# Substitutions in a nanobody directed at a Companilactobacillus bacteriocin immunity protein

A tyrosine projected from the largely helical site on the target, the bacteriocin immunity protein of Companilactobacillus, and met both framework and CDR2 side chains of a 116-residue nanobody. Every structure and outcome described here was computed, and none was measured experimentally.

Target sequence: MKLNDNSEAKKVLSELYTDMNNAENVDTDGYCKELILSTYNLLDENYSLTHLFGKLKEDKKVLKALDGMGSGEDYMQKIDWMSHNPGFTVE

Starting nanobody: QVQLQESGGGLVQAGGSLRLSCVASGRTFGLYVMVWFRQAPGKERKFVAAIYDRAAIYAESVKGRFTISRDNAKNTVHLQMNSLKPEDTAVYYCHSTDRSRGVEYWGKGTQVTVSS

Numbering ran sequentially along each chain, without an antibody scheme. The tyrosine, target Tyr17, lay against binder Phe47, Ala50 and Ile57. All substitutions were in the binder, and each mutant was compared with the parent sequence, meaning the best design at that point.

## p.Ala55Tyr + p.Ala59Gln + p.Arg99Ile

In CDR2, Ala55 rested against target Tyr40 and made a backbone hydrogen bond to target Asn41, while framework Ala59 grazed target Thr18. In CDR3, Arg99 hydrogen-bonded to the target's Asp29 backbone, touched its Gly30 and formed a salt bridge with its Glu34. The predicted effect of replacing all three was to weaken binding greatly. No reliable binding geometry emerged, and the substitutions' individual effects could not be separated here.

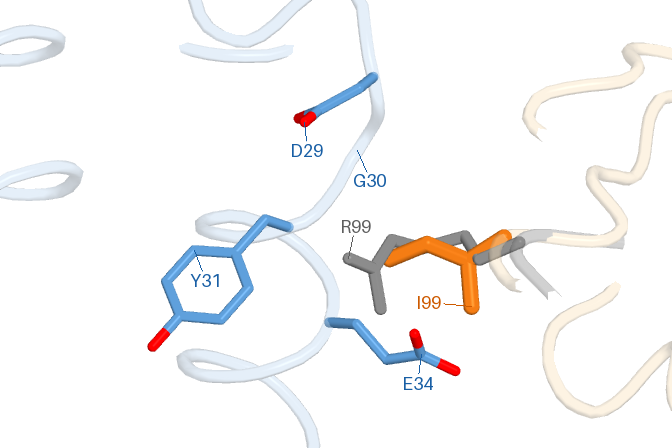
The p.Arg99Ile substitution laid onto the parent pose, with the old side chain gray, the new one orange, and target Asp29, Gly30, Tyr31 and Glu34 blue. Throughout, dashed lines are the polar contacts of just the one model drawn; only those that persist from model to model count as bonds in the text.

## p.Tyr52Lys

Tyr52 of CDR2 covered target Leu37 and Ser38 and made a backbone hydrogen bond to target Asn41. With lysine in place, predicted engagement was far worse than for the parent sequence. The complex was uncertain, possibly because a charge suited the nonpolar leucine poorly.

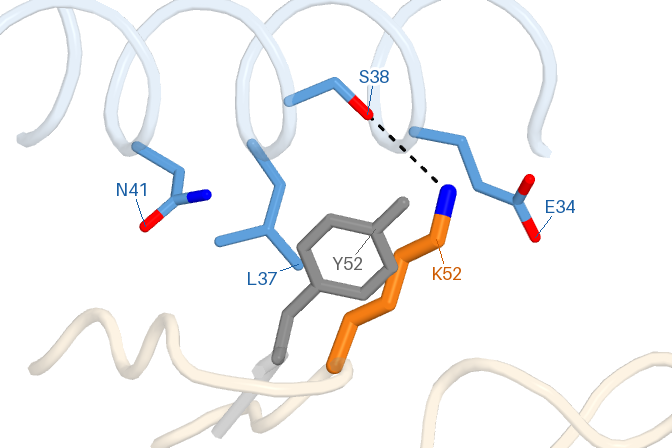
The p.Tyr52Lys substitution beside target Glu34, Leu37, Ser38 and Asn41.

## p.Arg99Gly

This mutant removed only the side chain that paired with target Glu34. The prediction was a large reduction in binding. No dependable pose remained; glycine presumably sacrificed both charge pairing and packing while loosening CDR3.

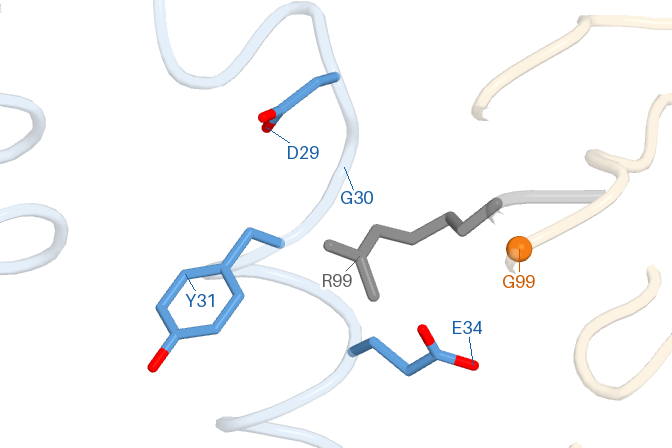
The p.Arg99Gly substitution laid onto the parent pose, near target Asp29, Gly30, Tyr31 and Glu34.

## p.Arg99Phe

An aromatic ring replaced the arginine at target Asp29, Gly30 and Glu34. What this did to modelled binding was weaken it severely. The nanobody could not be placed reliably, suggesting that bulk alone was no substitute for a flexible, positive side chain.

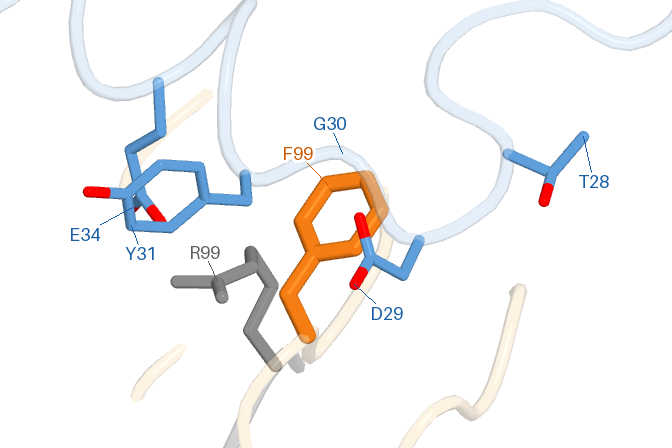
The p.Arg99Phe substitution laid onto the parent pose, near target Thr28 to Tyr31 and Glu34.

## p.Ala55Tyr

The alanine against target Tyr40 and Asn41 became tyrosine, this time alone. With it in place, the target was predicted to be engaged far less well. The pose was unresolved, and the ring may have been too large for this close approach.

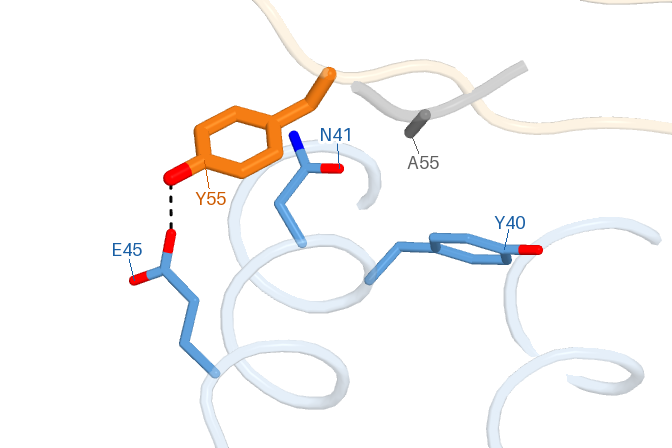
The p.Ala55Tyr substitution beside target Tyr40, Asn41 and Glu45.

## p.Ala55His

Histidine brought a smaller, polar ring to the same contact with target Tyr40 and Asn41. The computed verdict was much reduced binding. Again no convincing complex formed, consistent with limited room.

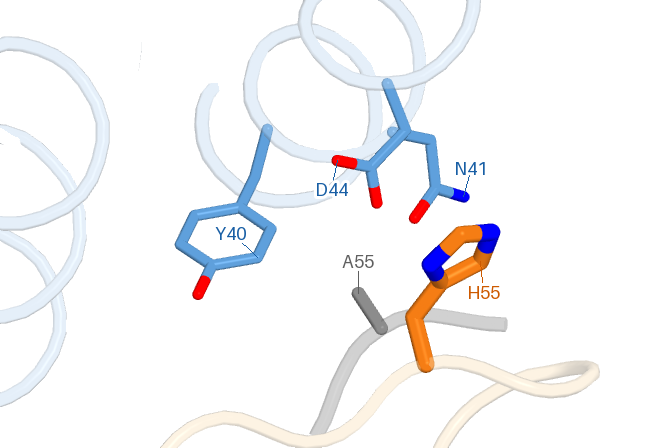
The p.Ala55His substitution beside target Tyr40, Asn41 and Asp44.

## p.Tyr58Phe

Tyr58 of CDR2, which only brushed target Ser14 and Thr18, lost its hydroxyl. The predicted effect was to strengthen binding, and Phe58 entered the parent sequence. Its contacts were equally faint and did not explain the gain.

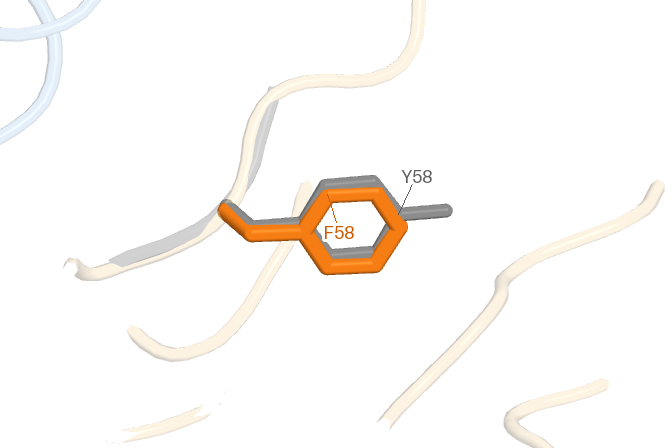
The p.Tyr58Phe substitution, with no target residue near enough to draw.

## p.Arg54Gly + p.Ala55Leu + p.Arg99Ile

Arg54 of CDR2 formed a salt bridge with target Glu45, Ala55 adjoined target Tyr40, and Arg99 paired with target Glu34. With all three replaced, modelled engagement fell far below that of the parent sequence. No trustworthy pose was found; lost salt bridges and crowding at position 55 could each have contributed.

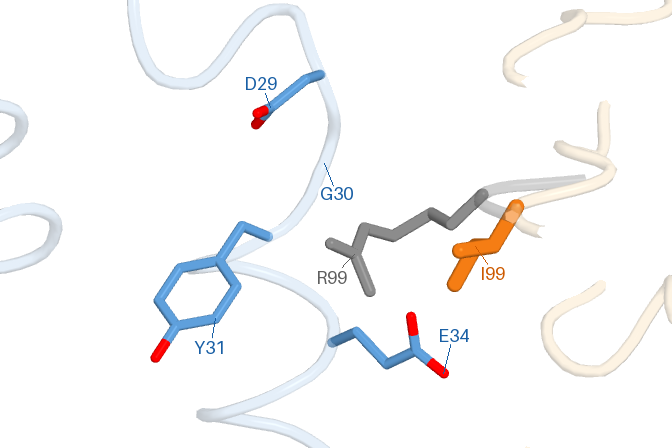
The p.Arg99Ile substitution laid onto the parent pose, near target Asp29, Gly30, Tyr31 and Glu34.

## p.Tyr52Leu

Leucine replaced the tyrosine then lying across target Glu34, Leu37 and Ser38. The prediction was sharply reduced binding. The geometry became uncertain, suggesting that hydrophobicity was insufficient and that a shorter, branched side chain fitted poorly.

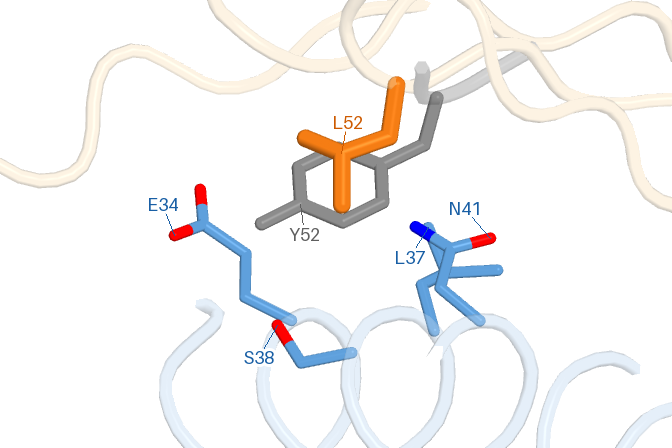
The p.Tyr52Leu substitution beside target Glu34, Leu37, Ser38 and Asn41.

## p.Tyr32Asn + p.Tyr52Met + p.Glu104Gln

Tyr32 of CDR1 skimmed target Glu34, Tyr52 covered target Glu34, Leu37 and Ser38, and Glu104 of CDR3 had no consistent partner. Together, the substitutions strengthened predicted binding, and all were carried forward.

Asn32 still only skimmed target Glu34, Met52 lay against target Leu37 and Ser38, and Gln104 hydrogen-bonded to the backbone of target Thr28. Binder Val33 and Arg99 gained packing against target Glu34 and Asp29, respectively, and binder Glu44 no longer approached the like-charged target Glu24. However, positions 52 and 55 lost their backbone hydrogen bonds to target Asn41, and Ala55 lost its packing against target Tyr40. Flexible methionine may have followed the helix better than leucine, and a neutral amide probably suited the acidic loop, but this mutant alone could not apportion the gain.

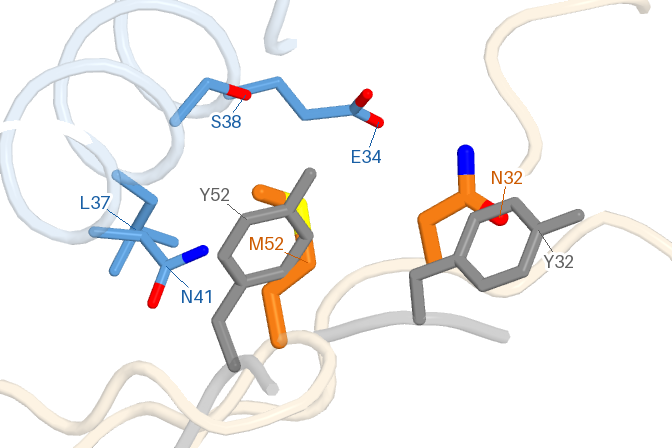
The p.Tyr52Met and p.Tyr32Asn substitutions with target Glu34, Leu37, Ser38 and Asn41.

## p.Arg99Leu

Arg99 now lay along target Asp29 to Tyr31 and paired with target Glu34. With leucine in place, predicted engagement was worse than for the parent sequence. Leucine kept packing against target Asp29, Tyr31 and Glu34, so the missing salt bridge and hydrogen bond were the likely cost.

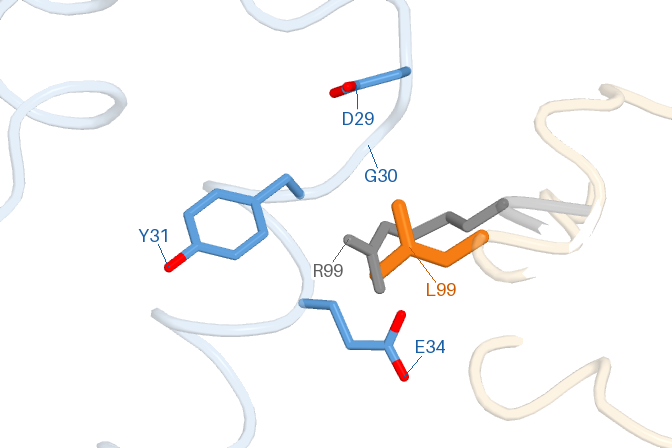
The p.Arg99Leu substitution beside target Asp29, Gly30, Tyr31 and Glu34.

## p.Ile57Tyr

Tyrosine replaced the CDR2 isoleucine nestled among target Ser14, Tyr17, Leu37 and Tyr40. The computed verdict was a large loss of binding. No credible pose resulted, probably because the longer ring overfilled this hydrophobic niche.

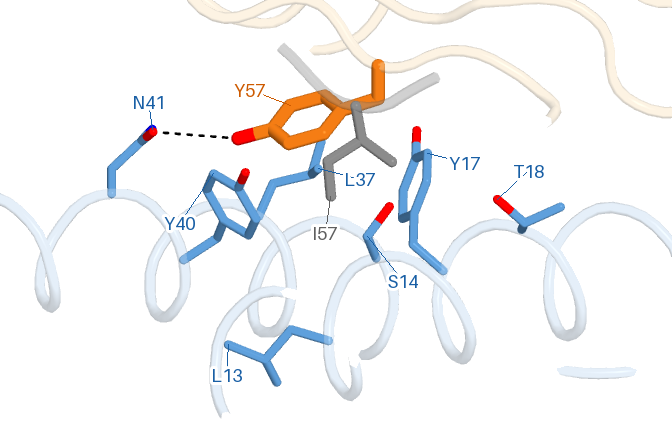
The p.Ile57Tyr substitution among target residues including Ser14, Tyr17, Leu37 and Tyr40.

## p.Phe58Trp

Phe58, in marginal contact with target Ser14 and Thr18, was enlarged to tryptophan. The effect on modelled binding was to weaken it. Tryptophan touched the same residues just as lightly, leaving the decline unexplained.

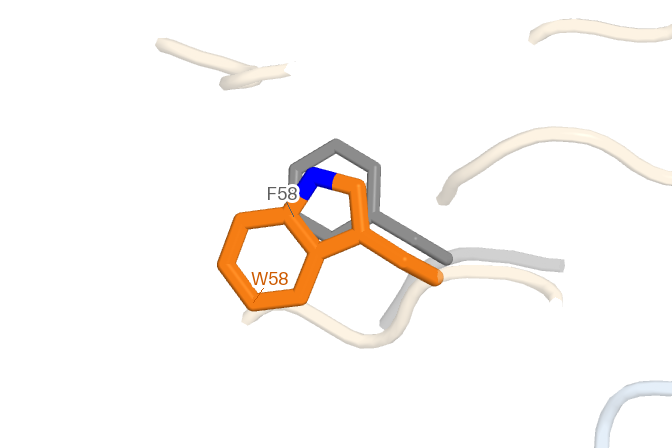
The p.Phe58Trp substitution, with no target residue near enough to draw.

## p.Gln104Lys

Gln104 hydrogen-bonded to the backbone of target Thr28. With lysine there, the target was predicted to be engaged less well. Lysine merely grazed that threonine, suggesting that positive charge could not compensate for the lost bond.

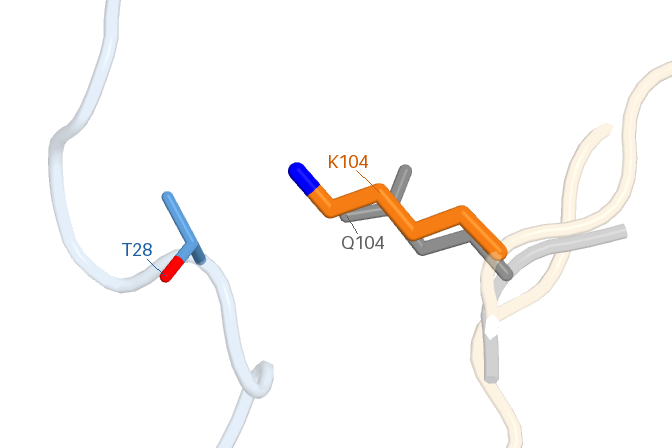
The p.Gln104Lys substitution beside target Thr28.

## p.Gln104Glu

The glutamine bonded to target Thr28 reverted to glutamate. The prediction was greatly reduced binding. Only a faint contact survived, plausibly because a carboxylate cannot donate a hydrogen bond and may be repelled by target Asp29. This reversion isolated Gln104 as an important part of the earlier triple substitution.

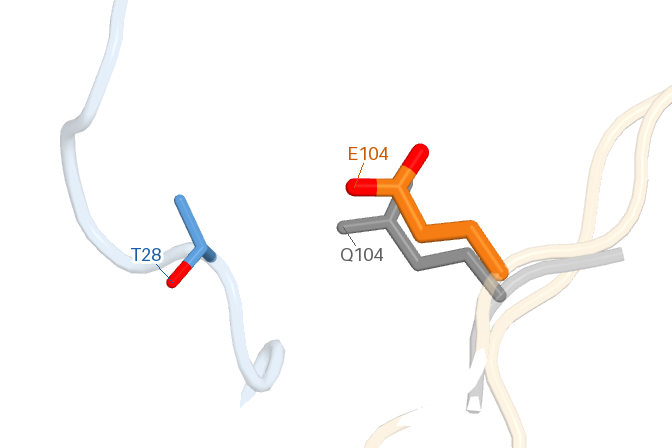
The p.Gln104Glu substitution beside target Thr28.

## p.Ala55Asp

Ala55, then resting against target Asn41, became aspartate. What this did to predicted binding was weaken it greatly. Asp55 kept the packing and added a hydrogen bond to that asparagine, but binder Gln104 lost its bond to target Thr28. That loss, or the cost of placing a charge near target Asp44 and Glu45, may have outweighed the new bond.

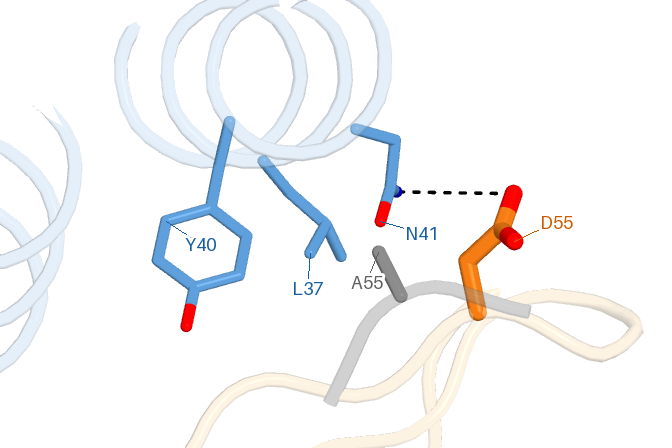
The p.Ala55Asp substitution beside target Leu37, Tyr40 and Asn41.

## p.Asn32Leu + p.Phe58Lys + p.Arg99Ala

Asn32 lightly touched target Glu34, Phe58 brushed target Ser14 and Thr18, and Arg99 held target Asp29 to Tyr31 and Glu34. With these replaced, modelled engagement was far poorer than for the parent sequence. The nanobody shifted, Leu32 and Lys58 had no stable partners, and Ala99 scarcely reached target Glu34. Losing arginine probably contributed, although its share was not isolated.

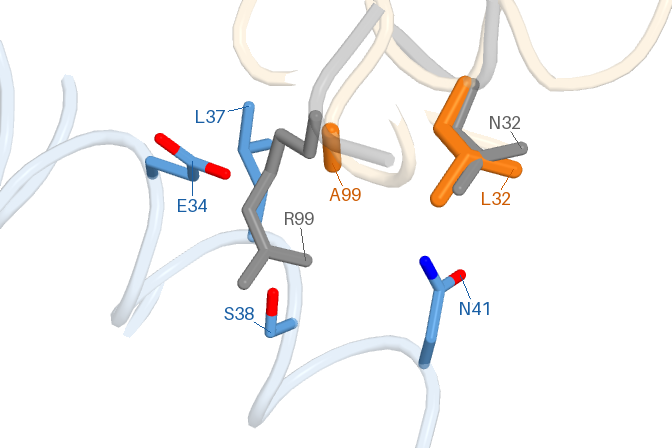
The p.Arg99Ala and p.Asn32Leu substitutions, with the parent laid onto the new pose, near target Glu34, Leu37, Ser38 and Asn41.

## p.Ala50Asp + p.Phe58Lys + p.Thr97Gly

Ala50 of CDR2 sat against target Tyr17, while Phe58 skimmed target Ser14 and Thr18, and Thr97 of CDR3 grazed target Asp29. The computed verdict on the combination was much weaker binding. No reliable complex emerged; burying a carboxylate against the tyrosine was one possible cause among the three changes.

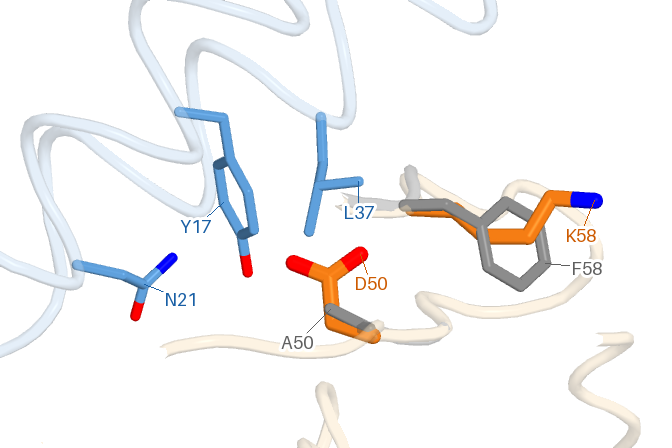
The p.Ala50Asp and p.Phe58Lys substitutions laid onto the parent pose, near target Tyr17, Asn21 and Leu37.

## p.Ala56Leu

Ala56 of CDR2, which scarcely reached target Tyr40, became leucine. The predicted effect was to strengthen binding, and Leu56 was retained. Its own contact remained faint, but Met52 regained its backbone hydrogen bond to target Asn41, and Arg54 bonded to that asparagine's backbone. Meanwhile, binder Glu44 again approached target Glu24, and Arg99 lost its packing against target Asp29. Leucine may have acted indirectly by settling CDR2 against the helix.

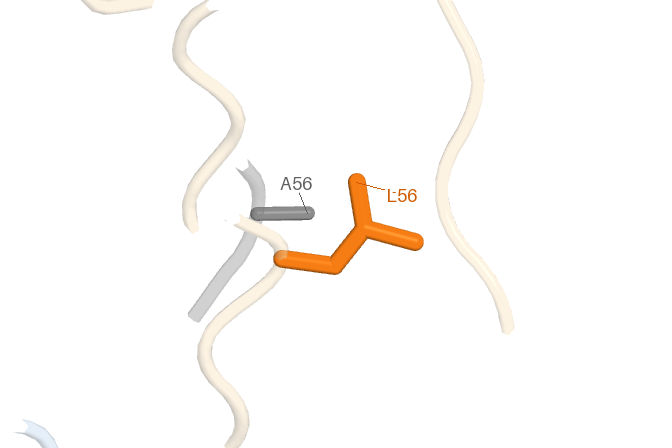
The p.Ala56Leu substitution, with no target residue near enough to draw.

## p.Tyr32Asn + p.Tyr52Met + p.Ala56Leu + p.Tyr58Phe + p.Glu104Gln

The best design overall carried these five substitutions. Its interface was confidently modelled, and it was predicted to bind far better than the starting nanobody.

Final nanobody: QVQLQESGGGLVQAGGSLRLSCVASGRTFGLNVMVWFRQAPGKERKFVAAIMDRALIFAESVKGRFTISRDNAKNTVHLQMNSLKPEDTAVYYCHSTDRSRGVQYWGKGTQVTVSS

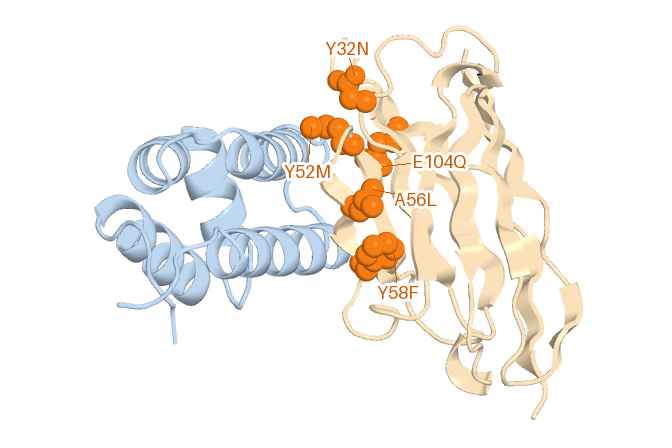
The final complex, with the target pale blue, the binder pale orange and the substituted side chains as orange spheres.

In the final model, binder Asn32 hydrogen-bonded to target Glu34, and Ala55 showed its original contacts. Arg99 lay against target Gly30, Tyr31 and Glu34 without its earlier salt bridge or hydrogen bond, so its value may have owed something to shape as well as charge.

## What the predictions favored

The favored binder covered target Tyr17 and Leu37 with nonpolar side chains: Val33, Phe47, a small Ala50, an aliphatic Ile57 and Met52. Framework Phe37 and Phe47 also met target Asn21. Around this core, the predictions favored arginine at 99 beside target Glu34, a neutral glutamine at 104 for the target Thr28 backbone, and alanine at 55 beside target Tyr40 and Asn41. Arg54 paired with target Glu45 but was never varied alone. Phe58 and Leu56 helped despite minimal contact.

The predictions disfavored rings or aspartate at 55, tyrosine at 57, lysine or leucine at 52, tryptophan at 58, either charge at 104, and every tested replacement of Arg99.